User: The target is a bacterial magnesium transporter: MQATGQELPGLRVTVDKVVHHRDANFPPETPHAFVYFLTVSNLSQSTVRLLGRKWIIRSADGTVEVVEGDGIVGQTPRIPSGDSFSYNSYHLTGHPVTAEGAFHGTTEDGQRIFVRIPAFEMIPPADPLE

The starting design is a 91-residue minibinder: RPTDEEVIVEVYKEVFKAHNRIRRRLRRDPRLARRLYREFARALRRIVREARRLSDLNYAQILQGALENARRAGASQSFLDVLAAVAEENR

Backbone model:
Amino acid sequence: MQATGQELPGLRVTVDKVVHHRDANFPPETPHAFVYFLTVSNLSQSTVRLLGRKWIIRSADGTVEVVEGDGIVGQTPRIPSGDSFSYNSYHLTGHPVTAEGAFHGTTEDGQRIFVRIPAFEMIPPADPLE
Amino acid sequence: RPTDEEVIVEVYKEVFKAHNRIRRRLRRDPRLARRLYREFARALRRIVREARRLSDLNYAQILQGALENARRAGASQSFLDVLAAVAEENR
């Protein structure tokens, strides 16, 4: 499913929290985990169902990774007017990146819609040596 | 008492720890595959049970996030199938 449709006024994403962790069990080239917490708030008059996501992850060197897929953490949440959907996930990296993107879905009337994910940074702490 | 973030990260660490161990052991002896993936499934169920005692979180969502990142890291389909099965059990 492609991310198409119109931006729905009143549908909103907030990046609630981004927390850094490092662990030797993560791959050596990407040892930094950034756990992010998002909330999709439906301040519109329509009930929506989120069906998929598109992420754009940019490195300082100009490299861009695009991640697309059906569902959001394995779900297609239905969000009535006045309600919200919150979840967390994580991204592994070895270097600073900026993440942004969109969720797409439909209203119950079948209108295709999307909502932008505000950009946020994932900047690993500097190593004390080198 | 760990924070919710610390519980979530511990699950992610345990998933990658299992992935690394299985890769190493299969490199030495590929015939162990069925046994290692059964052991992983049992260990993962125990990890999730223990995490639930510490924090009431959506473990199906957490395991789906782990699945997506394990796929990006090149985990085998058998490894991903275990993650998916345990995620489904936790809906």

How does it sit on the target?

Expert: Its first and third helices lie against the target's strands and adjoining loops. Helix 1 covers target Phe37, Tyr90 and Phe26, while helix 3 meets target Val73 and forms salt bridges with target Arg53 and Glu65. All structures and binding effects here, however plausible, are computed rather than measured.

Each mutant alters the incumbent, the best binder design so far, and its substitutions carry forward only if it takes that place.

User: What does Lys13Ala + Glu68Asp do?

Expert: Lys13, on helix 1, touches target Phe26 and pairs with target Asp23; Glu68, on helix 3, pairs with target Arg53. The mutant is expected to be a stronger binder and becomes the incumbent. Ala13 keeps only the Phe26 contact, Asp68 keeps its salt bridge, and binder Tyr12 gains a hydrogen bond to target Asn88's backbone. Helix 1 may settle better, though neither substitution can be credited alone.

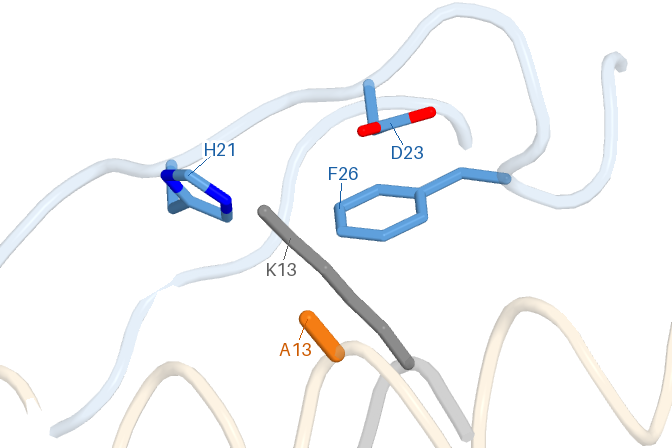
Lys13Ala, old side chain gray and new orange, with target His21, Asp23 and Phe26 in blue. Dashes in these pictures mark polar contacts in a single prediction; the description keeps to bonds found in a majority of the models.

User: And Glu5Val + Ile62Phe?

Expert: Glu5, early in helix 1, lies against target Val19 and Phe37 and pairs with target Lys17. Ile62, on helix 3, grazes target Asn88. The pair is predicted to be strongly deleterious. Val5 keeps the hydrophobic contacts without the salt bridge, and Phe62 still hardly reaches the target. Losing the charge pair is a plausible cause, but the added bulk may also matter.

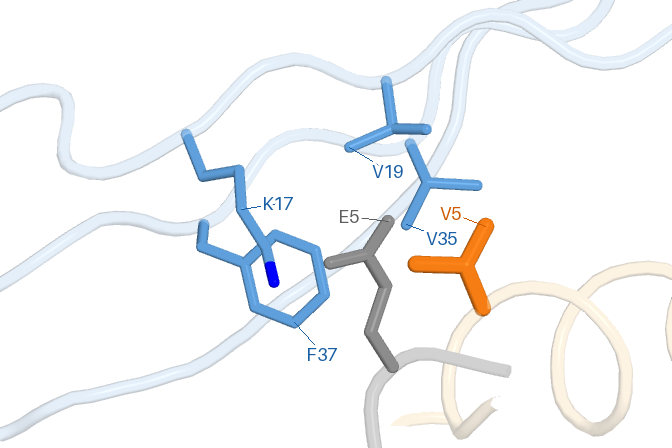
Glu5Val beside target Lys17, Val19, Val35 and Phe37.

User: What about Arg23Ile?

Expert: Arg23, on helix 1, forms a salt bridge with target Glu29. By the model, this mutant is less likely to bind. Ile23 makes no lasting contact, suggesting that a branched hydrocarbon is poorly suited to a spot facing an acidic group.

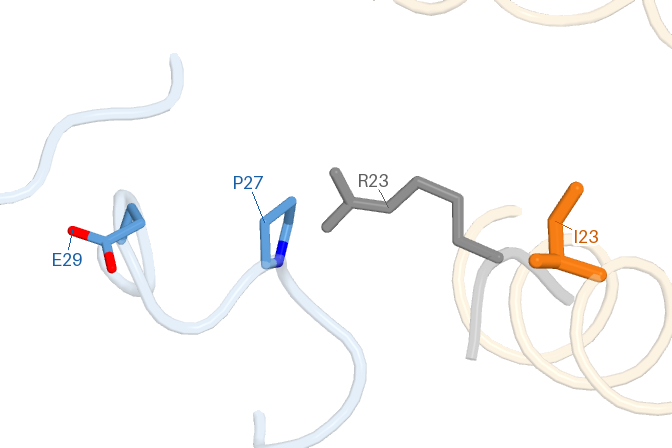
Arg23Ile near target Pro27 and Glu29.

User: How does Leu54Lys + Gln61Leu fare?

Expert: Leu54, on helix 2, is off the interface; Gln61, on helix 3, rests on target Val73 and Tyr87. A weaker binder is expected. Lys54 stays out of contact, while Leu61 trades target Val73 for Phe85. Position 61 may prefer a polar amide, although the change in helix 2 could contribute.

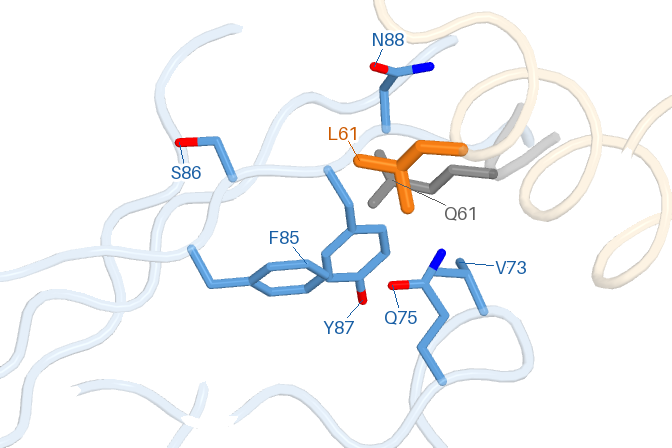
Gln61Leu with target Val73, Gln75, Phe85 and Tyr87.

User: And Gln61Leu + Gln64Met?

Expert: Gln61 again starts on target Val73 and Tyr87, and Gln64, one turn along, touches target Val73 and Gly74. The combination is predicted to be deleterious. Leu61 shifts as before, and Met64 keeps only Val73. Both Leu61 mutants also lose binder Asn20's hydrogen bond to target Asn25's backbone, which casts suspicion on the leucine without isolating it.

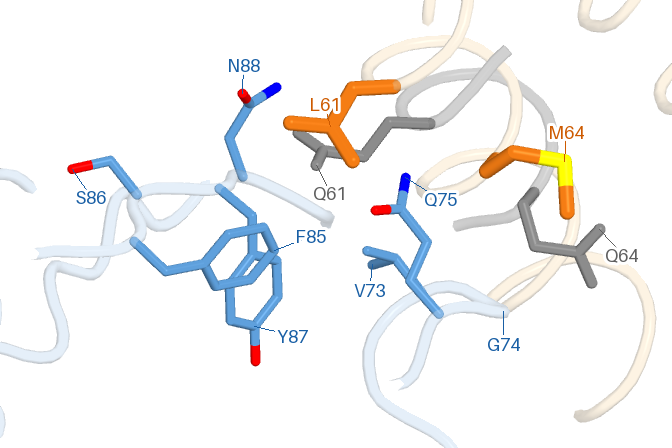
Gln61Leu + Gln64Met with target Val73, Gly74, Phe85 and Tyr87.

User: What happens with Asn69Met?

Expert: Asn69, on helix 3, sits against target Tyr90, hydrogen bonding to its backbone and to target Ser89. The model makes this mutant far less likely to bind and finds no reliable placement for it. Methionine's longer side chain cannot donate hydrogen bonds, so it probably fits poorly against this strand.

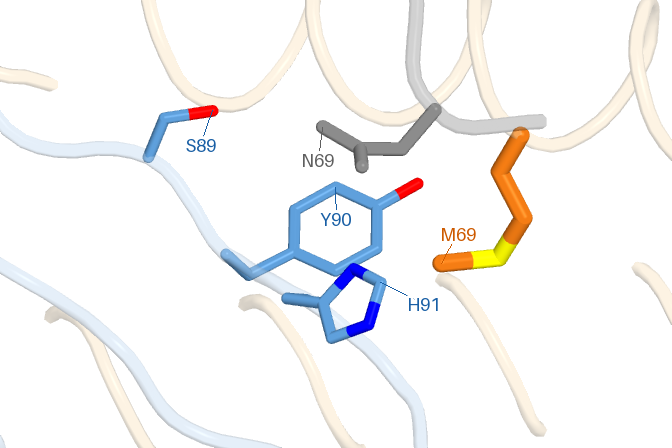
Asn69Met beside target Ser89, Tyr90 and His91.

User: What about Tyr12Ser + Arg23Asn + Asn58Thr?

Expert: Tyr12, on helix 1, contacts target Val35, Ser89 and Tyr90 and hydrogen bonds to target Asn88's side chain and backbone. Arg23 pairs with target Glu29, and the loop residue Asn58 brushes target Gln75. This is expected to be a much weaker binder. Its position is too uncertain to assign contacts. Loss of the large ring is a likely factor, though these substitutions cannot be separated.

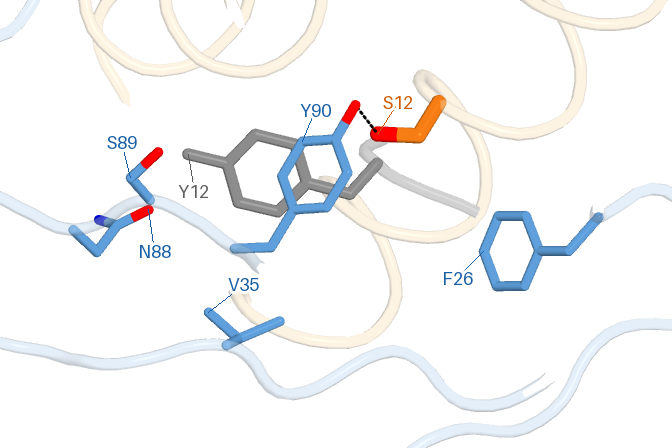
Tyr12Ser with target Val35, Asn88, Ser89 and Tyr90.

User: And Ile8Val + Tyr12Asp + Gln64Thr?

Expert: Ile8, on helix 1, touches target Phe37 and Asn88, Tyr12 spans target Val35 and Tyr90, and Gln64 meets target Val73 and Gly74. The predicted effect is strongly deleterious, with no dependable bound arrangement. Every side chain shrinks, and Asp12 would put a charge on a largely hydrophobic patch, which may be especially costly.

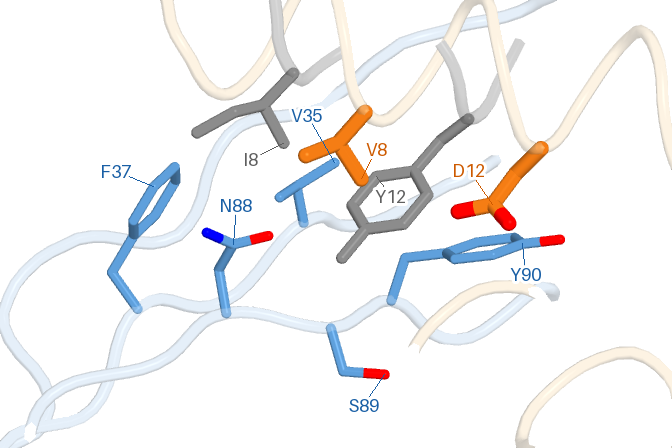
Ile8Val + Tyr12Asp with target Val35, Phe37, Asn88 and Tyr90.

User: What does Asn69Ser do?

Expert: Asn69 hydrogen bonds to target Ser89 and the backbone of target Tyr90. The substitution is predicted to be about neutral, so the incumbent stays. Ser69 loses the Ser89 bond but keeps both the packing and the backbone bond at Tyr90, while binder Gln61 gains hydrogen bonds to target Gln75 and Ser86. A small polar side chain seems sufficient here.

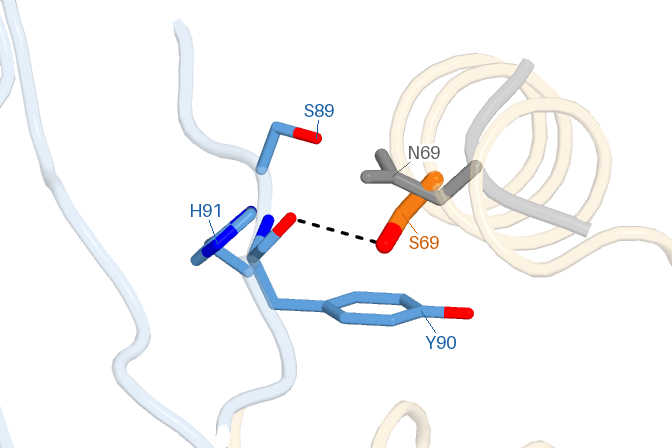
Asn69Ser beside target Ser89, Tyr90 and His91.

User: How about Tyr12Phe?

Expert: Tyr12 combines ring packing with hydrogen bonds to target Asn88. The mutant is expected to be a weaker binder. Phe12 still touches target Val35 and Tyr90 but loses those bonds and the contact with target Ser89. Since only the hydroxyl is removed, that group appears to help anchor the ring.

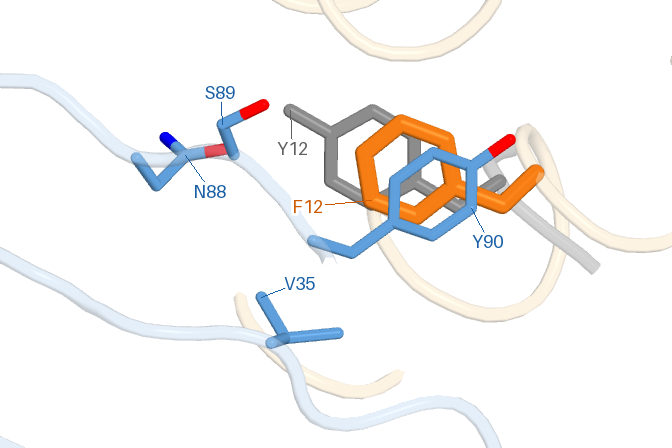
Tyr12Phe with target Val35, Asn88, Ser89 and Tyr90.

User: And Arg23Gln + Gln64Arg + Gly65Ala?

Expert: Arg23 pairs with target Glu29, Gln64 touches target Val73 and Gly74, and Gly65, on helix 3, only skims target Val73, Ser89 and Tyr90. By the model, this mutant is more likely to bind, and it becomes the incumbent. Gln23 gives up the salt bridge, Arg64 keeps glutamine's contacts, and Ala65 rests on target Ser89. Its methyl may fill a small gap and steady the helix, though the credit belongs to the set. The Glu29 bridge appears dispensable here.

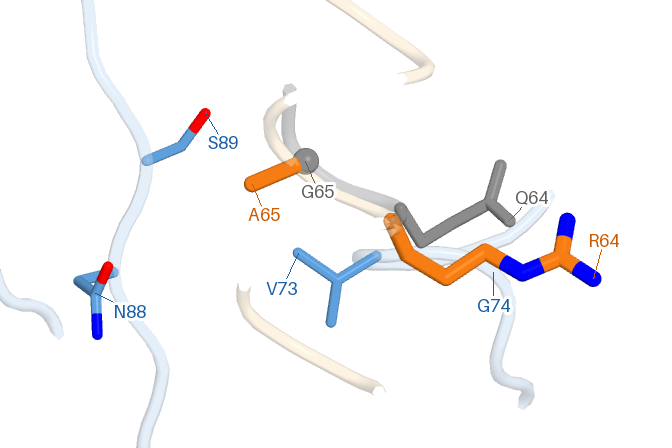
Gln64Arg + Gly65Ala with target Val73, Gly74, Asn88 and Ser89.

User: What about Glu5Tyr + Tyr12Gly + Ala65Leu?

Expert: Glu5 pairs with target Lys17, Tyr12 bonds to target Asn88, and Ala65 touches target Ser89. A far weaker binder is expected, and no trustworthy complex emerges. The lost charge, the missing ring and crowding at position 65 could each contribute.

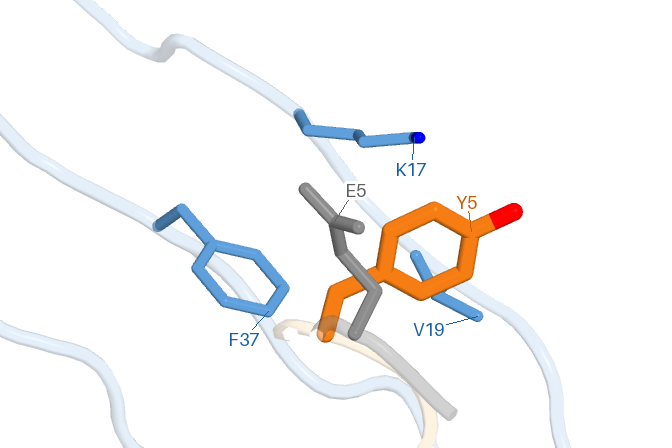
Glu5Tyr, overlaid on the earlier design's pose, with target Lys17, Val19 and Phe37.

User: How does Tyr12Ile fare?

Expert: Tyr12 still contacts target Val35, Ser89 and Tyr90 and bonds to target Asn88. The substitution is predicted to be deleterious. Ile12 touches target Phe26 and Tyr90 with no hydrogen bonds. It seems to preserve some hydrophobic packing while lacking tyrosine's reach and polar tip.

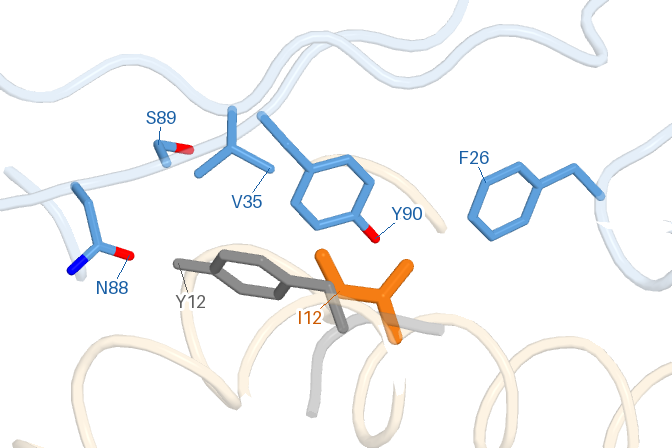
Tyr12Ile with target Phe26, Val35, Asn88 and Tyr90.

User: And Asp68Glu?

Expert: Asp68 forms a salt bridge with target Arg53. This mutant is expected to be a stronger binder and takes over as incumbent. Glu68, the starting residue, keeps that bridge, while binder Lys17 gains one with target Asp23 and binder Ala13 regains target Phe26. The local contacts do not explain the gain, though glutamate's reach and greater helix preference may. In hindsight, Lys13Ala looks the likelier source of the first mutant's advantage.

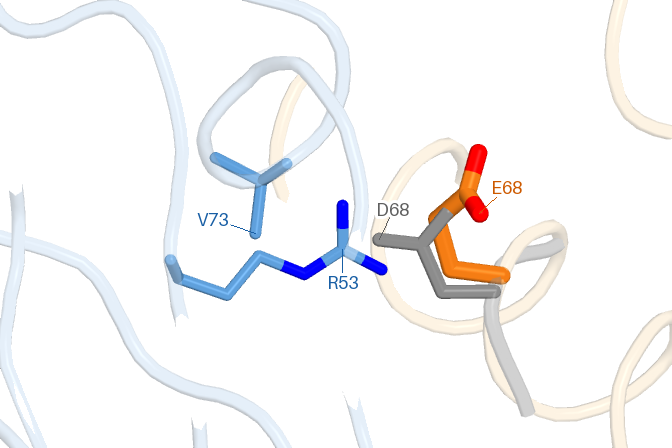
Asp68Glu beside target Arg53 and Val73.

User: What does Tyr12Phe + Ala13Gly do?

Expert: Tyr12 bonds to target Asn88, and Ala13 leans on target Phe26. Binding is much less likely, by the model, which cannot place the mutant with confidence. Tyr12Phe alone costs less on an earlier incumbent, so glycine may add to the damage by removing a contact and loosening helix 1.

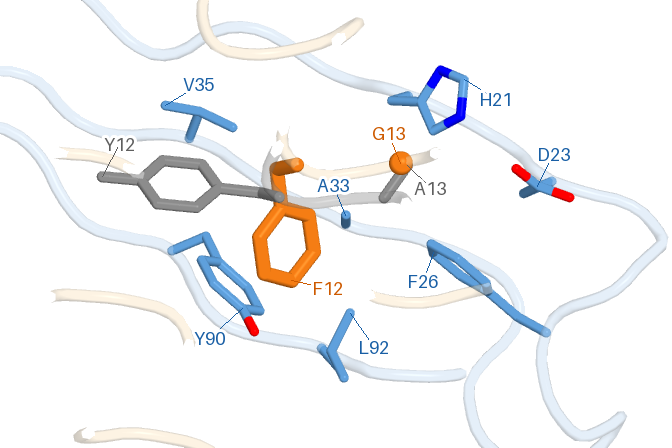
Tyr12Phe + Ala13Gly, overlaid on the earlier design's pose, with target Asp23, Phe26, Val35 and Tyr90.

User: How about Ile62Gln + Ala65Gln?

Expert: Ile62 lightly brushes target Asn88, and Ala65 now lies against target Val73 and Ser89. The pair is predicted to be highly deleterious. Gln62 and Gln65 add hydrogen bonds to Asn88 and Ser89 respectively, but binder Arg72 loses its salt bridge with target Glu65 and approaches the like-charged target Arg53. Extra bulk at position 65 may displace helix 3, outweighing the new bonds.

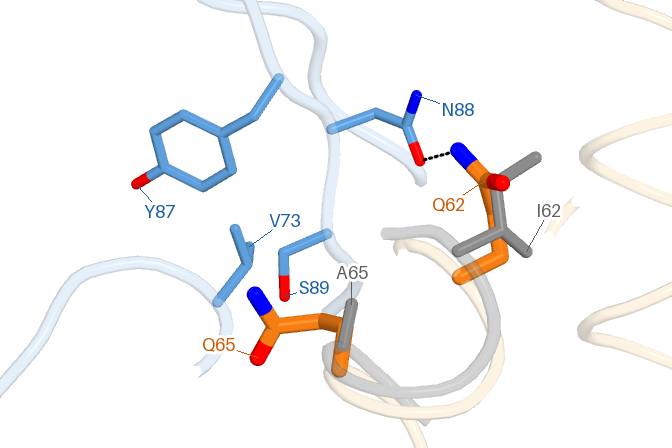
Ile62Gln + Ala65Gln with target Val73, Tyr87, Asn88 and Ser89.

User: And Tyr12Glu + Arg21Phe + Leu54Gln?

Expert: Tyr12 nestles among target Val35, Asn88, Ser89 and Tyr90, whereas Arg21, on helix 1, and Leu54 make no persistent contact. The mutant is expected to be a much weaker binder, with no well-defined docking. Replacing the ring with a charge is the likeliest cause, although the other substitutions could affect the fold.

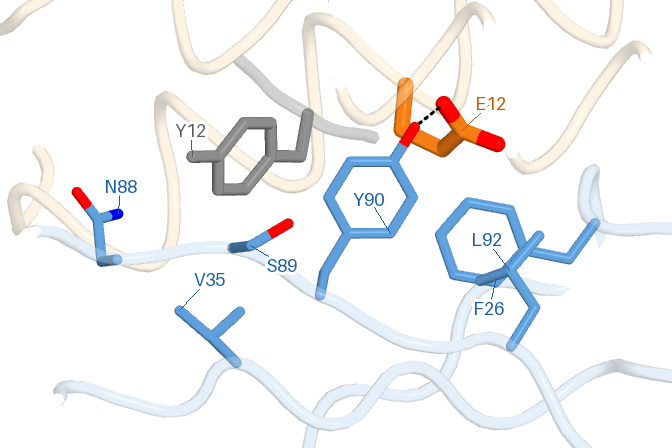
Tyr12Glu with target Phe26, Val35, Asn88 and Tyr90.

User: What happens with Ala65Ile?

Expert: Ala65 touches target Val73 and Ser89. By the model, this mutant is far less likely to bind. Ile65 keeps both contacts, but binder Tyr12 loses its packing and backbone bond at target Asn88, and binder Glu5 leaves target Val19. The larger, branched side chain probably acts as a wedge, disturbing helix 1 as well.

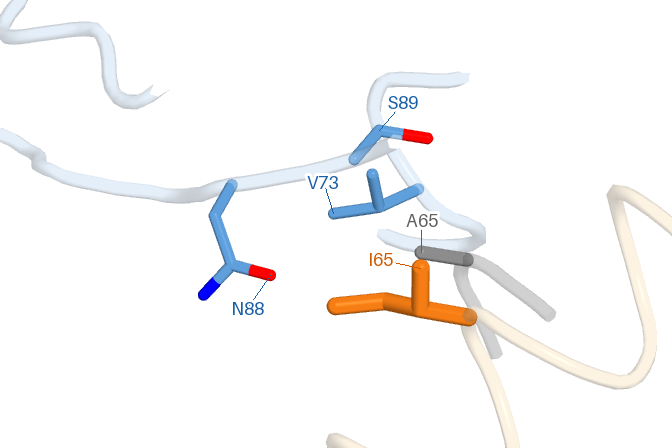
Ala65Ile beside target Val73, Asn88 and Ser89.

User: Which design ranks best overall?

Expert: It is the incumbent produced by Asp68Glu: RPTDEEVIVEVYAEVFKAHNRIQRRLRRDPRLARRLYREFARALRRIVREARRLSDLNYAQILRAALENARRAGASQSFLDVLAAVAEENR

It differs from the start by Lys13Ala + Arg23Gln + Gln64Arg + Gly65Ala. It is expected to be a much stronger binder than the starting design, and its interface is confidently predicted.

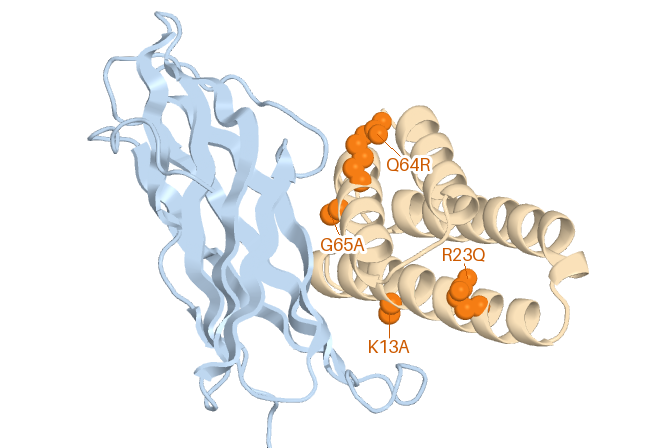
The final complex, target pale blue and binder pale orange, with side chains that differ from the start as orange spheres.

User: What does this target want from a binder?

Expert: On helix 1, the predictions favor tyrosine at 12, with its ring on target Val35 and Tyr90 and its hydroxyl bonded to target Asn88. Around it, the best design has Glu5 paired with target Lys17, Ala13 on target Phe26, and hydrophobic Ile8, Val9 and Phe16 covering target Phe37, Val35 and Leu92 respectively.

On helix 3, they favor alanine at 65 against target Val73 and Ser89, glutamate over aspartate at 68 facing target Arg53, and asparagine or serine at 69 beside target Tyr90. The best design also keeps Gln61 hydrogen bonded to target Gln75 and Ser86, and Arg72 paired with target Glu65.

They disfavor replacing Tyr12, anything bulky at 65, methionine at 69 and isoleucine at 23. Leucine at 61, glycine at 13 and loss of the charge at 5 also look unfavorable, though those appear only in combinations. Added hydrogen bonds seem to be worth little if they disturb how the two helices sit.